# A nanobody against PriB

The target is replication restart protein PriB.

Target sequence: MVTTNRLVLSGTVCKTPVRKVSPSGIPHCQFVLEHRSTQQEAGFSRQTWCRMPIVVSGQQSQALTHSITVGSQLTVEGFISCHQGRNGLNKLVLHAEQIEFIDSGD

Starting nanobody, numbered sequentially along the chain: EVQLVESGGGVVQPGGSLRLSCAASGFTISSYNMYWYRQAAGIERELIASINIGGSTYYVDSVKGRFTISRDNSENTMYLQMNSLRAEDTGLYYCAAIKGKRISLRNPKIYWGQGTLVTVSS

However plausible, the structures and binding effects described here are computed predictions, not measurements.

## CDR3 along the target's helix and strand

The first step is P108I, in the binder's CDR3, where proline rests against target helix residues Q60 and L64. Per the model, P108I probably enhances recognition, and this design becomes the incumbent, the best so far. Isoleucine contacts target S61, while binder K101 and I103 gain contacts with target F101. Removing the rigid proline may let the loop settle along the target's strand.

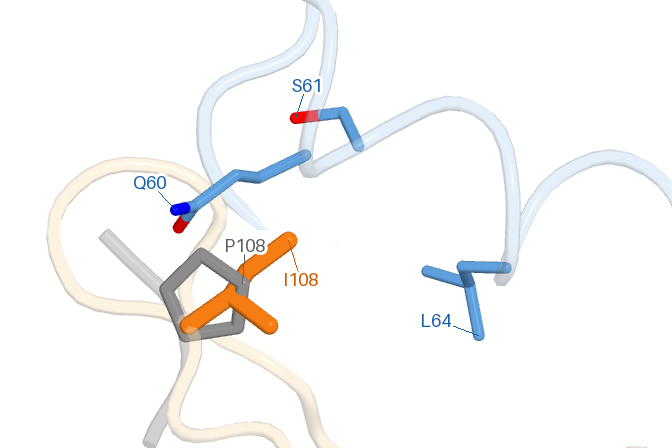
P108I beside target Q60, S61 and L64, with the old side chain gray, the new one orange and target residues blue. Here and below, any dashes link polar atoms that lie close in one sampled model; only those that persist from model to model count as bonds in the text.

Next, S104R replaces a CDR3 serine that grazes target E97 and Q98. The predicted change is neutral, so the incumbent stays. Arginine lies against target Q98, but forms no salt bridge with the neighboring glutamate.

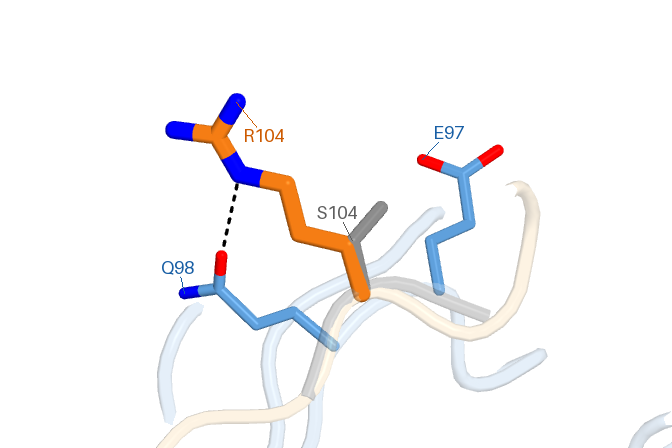
S104R beside target E97 and Q98.

K101R alters a CDR3 lysine whose backbone hydrogen-bonds to that of target F101. It probably makes no difference to binding and is set aside. Arginine keeps the bond, leans on target F101 and forms a salt bridge with target D103. The cost of desolvating these charges may cancel their attraction.

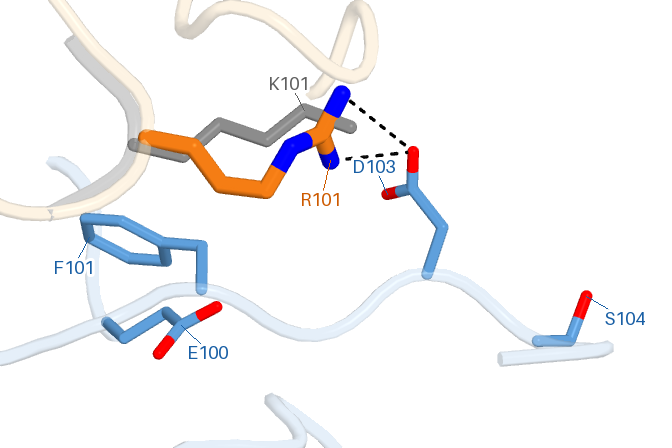
K101R beside target E100, F101 and D103.

I103Y and I108S come together in CDR3. Binder I103 touches target L64 and F101 and pairs backbones with target I99, while binder I108 meets target S61. As modeled, the pair appears to impair binding severely, and is dropped. No reliable bound arrangement emerges. Tyrosine may be too bulky here, but neither mutation is tested alone.

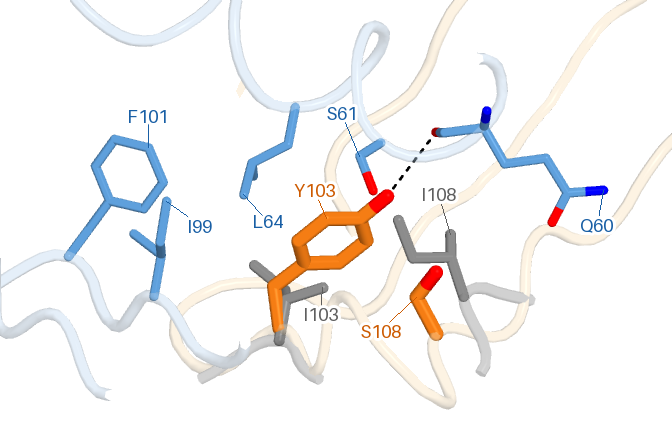
I103Y and I108S beside target S61, L64, I99 and F101.

I98Y enlarges a CDR3 residue that brushes target A63 and L64. Put simply, the binder is expected to stick far less tightly, and isoleucine stays. The model cannot place this variant with confidence, suggesting that there is little room for a ring beside the helix.

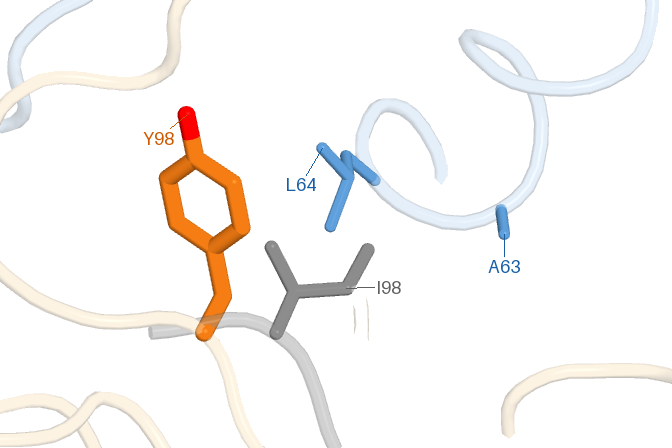
I98Y beside target A63 and L64.

S104N revisits the serine at the edge of target E97 and Q98. With it, predicted affinity stays where it was, as does the incumbent. Asparagine makes the same faint contacts, so this side chain seems to contribute little.

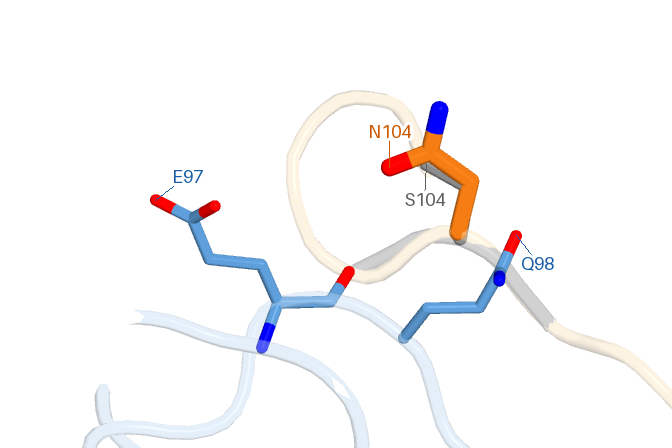
S104N beside target E97 and Q98.

## The surface around target S67 and F101, and its margins

N33L changes a CDR1 asparagine that only skims target L64. According to the model, it probably enhances recognition, giving a new incumbent. Leucine nestles against target S67 and F101, and in CDR2, N52 gains a hydrogen bond to the former while I53 meets the latter. A nonpolar side chain plausibly covers the phenyl ring better than an amide can.

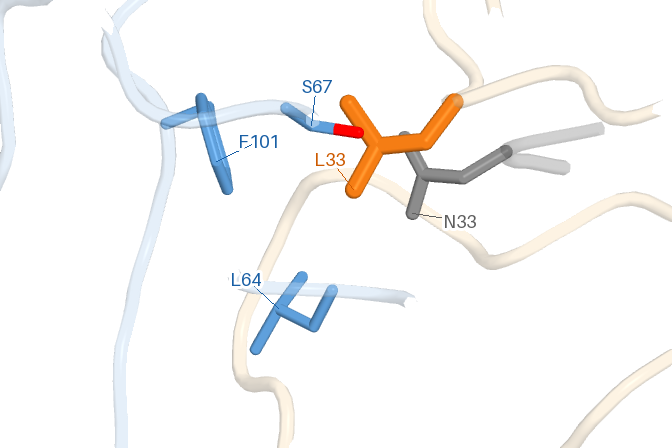
N33L beside target L64, S67 and F101.

N107D puts a charge on a CDR3 position in glancing contact with target Q60. In summary, the prediction is neutral, and the mutation is not kept. Aspartate has no lasting target contact and presumably faces water.

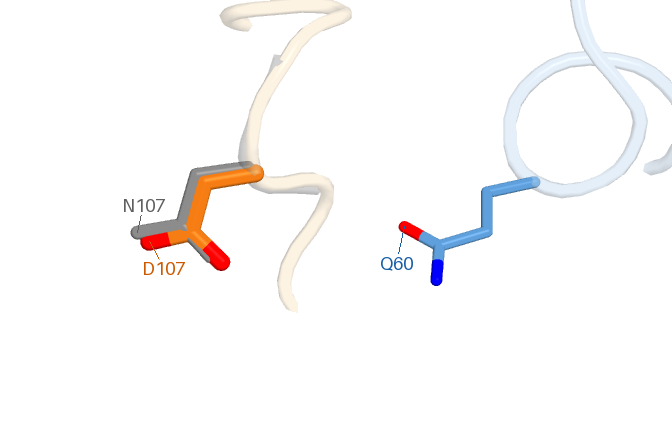
N107D beside target Q60.

I103D places an acid where isoleucine sits against target L64 and F101 and bonds to the backbone of target I99. It probably impairs binding greatly and is discarded. Those contacts vanish, and binder L105 loses touch with target V56. A carboxylate is likely too costly to bury on this hydrophobic patch.

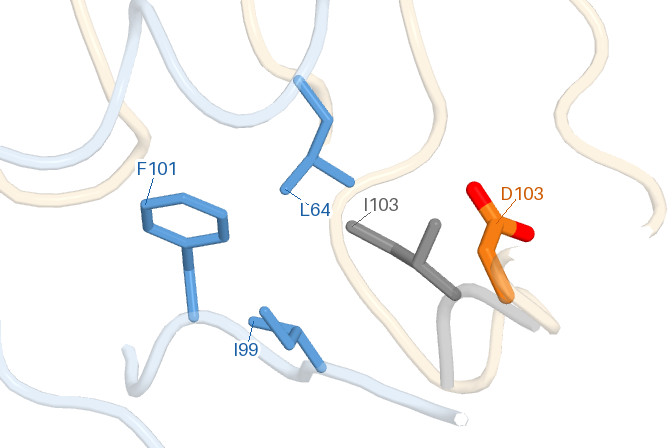
I103D beside target L64, I99 and F101.

The next step combines L33H, S104R and I108P. The leucine covers target S67 and F101, the serine grazes target E97 and Q98, and the isoleucine now touches target S61 and L64. The modeled combination appears to impair binding, so the incumbent holds. Histidine keeps leucine's partners and adds target L64, arginine reaches target Q98, and proline shifts to target Q60. Since S104R alone was neutral, the more polar histidine and the restored proline are the likelier causes.

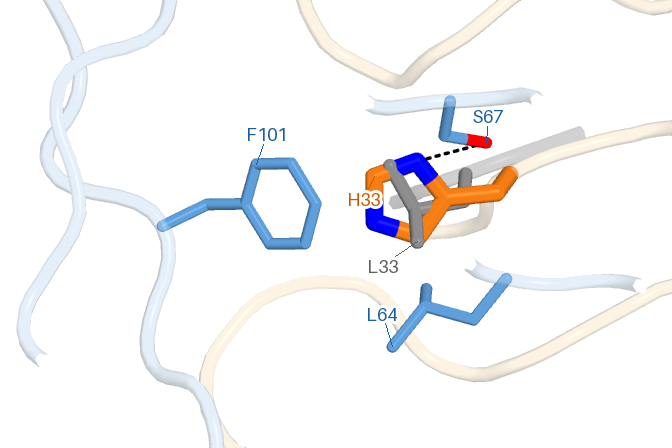
L33H beside target L64, S67 and F101.

N52Q lengthens the CDR2 asparagine that rests on target S67 and hydrogen-bonds to its backbone. Put simply, the binder is predicted to stick less tightly, and asparagine remains. Glutamine still touches target S67 but bonds to target T69 and S72 instead. The shorter amide apparently has the reach that suits this backbone site.

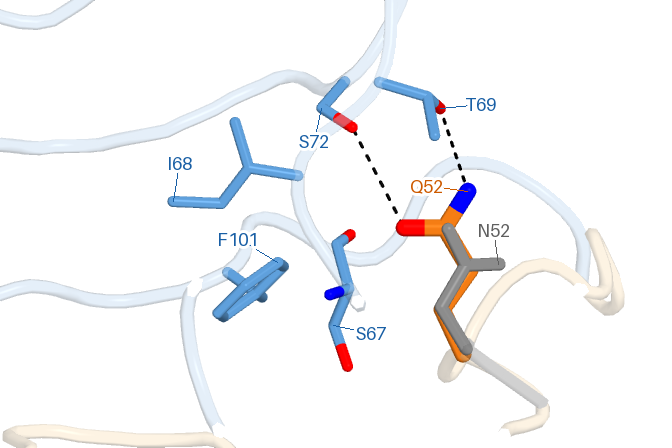
N52Q beside target S67, T69 and S72.

## The loops facing the target's C-terminal strand

S30K, I53Y, S104N and N107S span all three loops. Binder S30 has no stable contact, I53 lies on target F101, and the CDR3 pair lightly touch target E97, Q98 and Q60. With these mutations, predicted affinity rises, and all four enter the incumbent. Their own contacts are essentially unchanged, although binder S50 gains a hydrogen bond to the backbone of target H66 and binder I98 meets target L64. The contacts do not reveal which mutation helps.

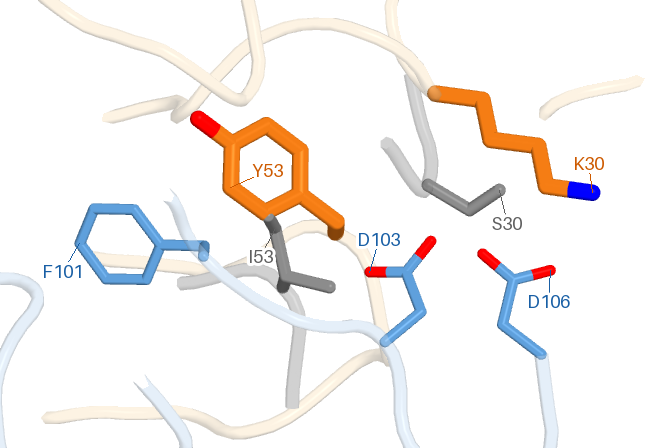
I53Y and S30K beside target F101, D103 and D106.

G54V in CDR2 arrives with K101E, I103Y and N104G. The glycine has no regular partner, the lysine pairs backbones with target F101, the isoleucine engages target L64, I99 and F101, and the asparagine skims target E97 and Q98. Per the model, the set probably impairs recognition severely, and it is rejected. No dependable complex is found. I103Y is a suspect, being shared with an earlier large setback, though glutamate might also be repelled by this acidic stretch of the target.

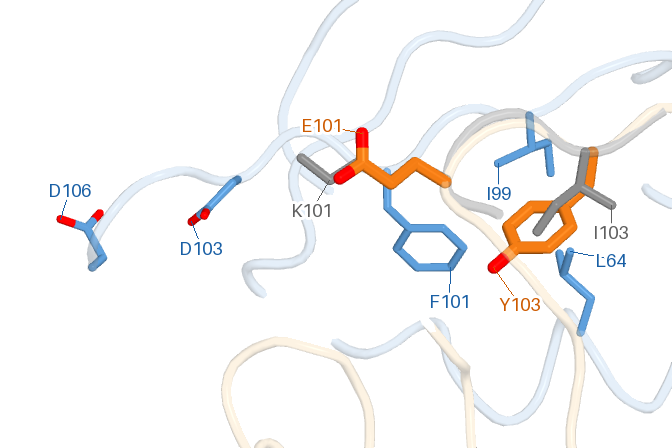
I103Y and K101E beside target L64, I99, F101 and D103.

Y53V, K101R and R102G follow. The tyrosine and lysine contact target F101, while binder R102 lies along target Q98 and E100. The computed result is a setback, leaving the incumbent in place. Valine touches target F101 and D103, and the new arginine forms a salt bridge with target E100, but glycine scarcely reaches the strand. Lost packing or a floppier loop could be responsible.

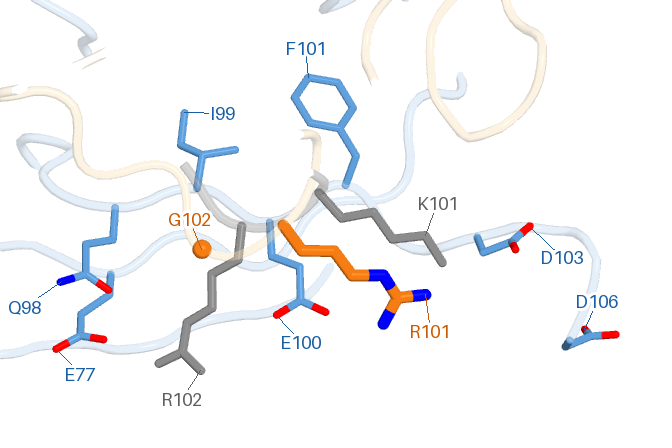
K101R and R102G beside target Q98, E100 and F101.

Y53V and R102G are then joined by N104R, replacing residues that respectively touch target F101, lie along target Q98 and E100, and graze target E97 and Q98. This set probably impairs binding and is not adopted. Valine and glycine behave much as before, and arginine adds no firm contact. The two shared mutations likely explain both setbacks, but their effects cannot be separated.

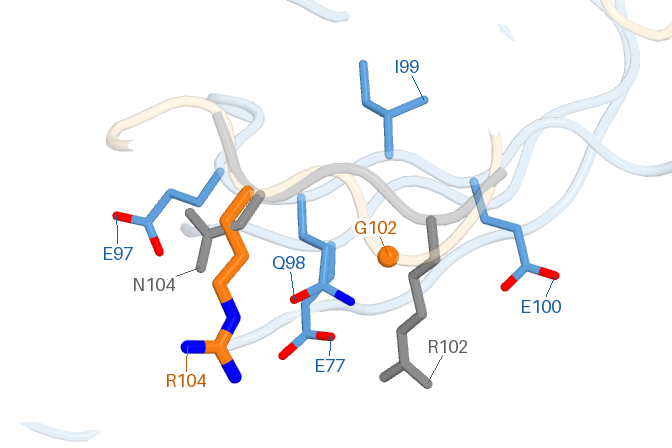
R102G and N104R beside target E97, Q98 and E100.

K30R, Y53I and G100A alter the tyrosine on target F101 and two residues, in CDR1 and CDR3, without persistent contacts. As modeled, they appear to enhance binding, and all are carried forward. Arginine forms a salt bridge with target D103, and isoleucine touches target F101 and D103. Alanine presses on target F101 and takes over the backbone bond from binder K101. Better coverage of the ring, a stiffer loop and charge pairing may each contribute.

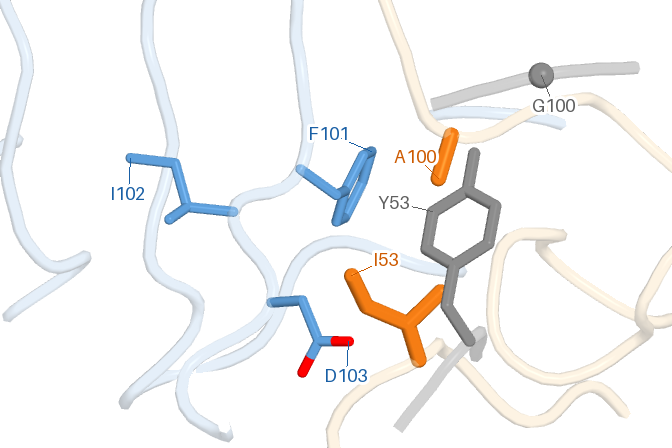
Y53I and G100A beside target F101, I102 and D103.

## The rim and center of the interface

T28S changes a CDR1 residue with no settled contact, and S56A a CDR2 serine hydrogen-bonded to target T69. In short, the binder is expected to stick just as before, and neither is retained. Alanine still touches target T69, suggesting that the hydrogen bond is dispensable.

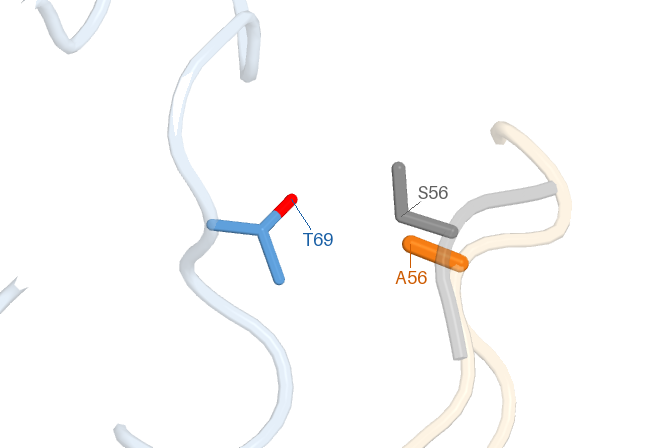
S56A beside target T69.

A100V and I110T, both in CDR3, replace the alanine on target F101 and an isoleucine lacking a consistent target contact. With the pair, computed affinity rises, and both join the incumbent. Valine keeps alanine's packing and backbone bond, threonine has no steady partner, and binder L47, I98 and L105 gain contacts with the target helix. Valine may fit the ring more snugly, though an indirect effect of threonine cannot be excluded.

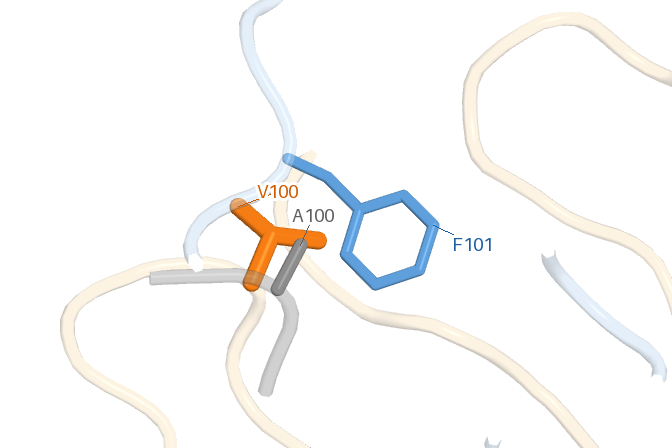
A100V beside target F101.

## The interface as a whole

This incumbent is the best design overall, predicted to bind far better than the start. It carries S30R, N33L, G100V, S104N, N107S, P108I and I110T.

Final sequence: EVQLVESGGGVVQPGGSLRLSCAASGFTIRSYLMYWYRQAAGIERELIASINIGGSTYYVDSVKGRFTISRDNSENTMYLQMNSLRAEDTGLYYCAAIKVKRINLRSIKTYWGQGTLVTVSS

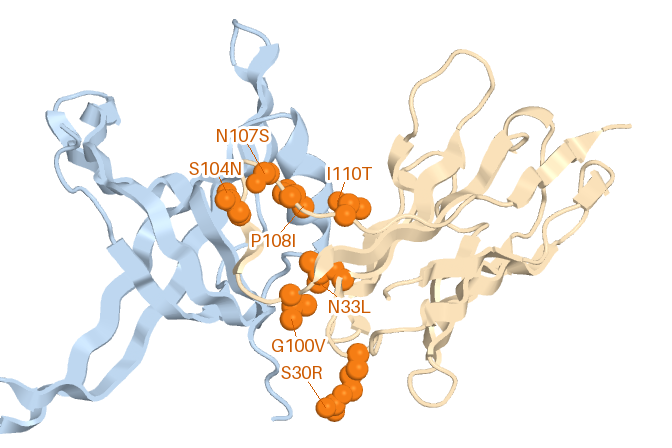
The final complex, with the target pale blue, the binder pale orange and side chains that differ from the start as orange spheres.

The predictions favor a binder that pairs backbones with the target's strand and covers the hydrophobic surface beside it. Binder V100, I103 and L105 hydrogen-bond to target F101, I99 and E97, respectively. Aliphatic side chains at binder positions 33, 53, 100 and 103 surround target F101, while isoleucines at 98 and 108 meet the helix. Binder N52 supplies a short amide for the backbone of target S67. Binder R106 pairs with target E97, and binder Y35, L47 and Y58 line the helix, although these four are never varied.

The predictions disfavor an acid at binder position 103, tyrosine at 98 and possibly 103, glutamine at 52, proline at 108 and, less certainly, glycine at 102. Positions 104 and 107 tolerate the polar replacements tried, and an extra salt bridge alone does not guarantee tighter predicted binding.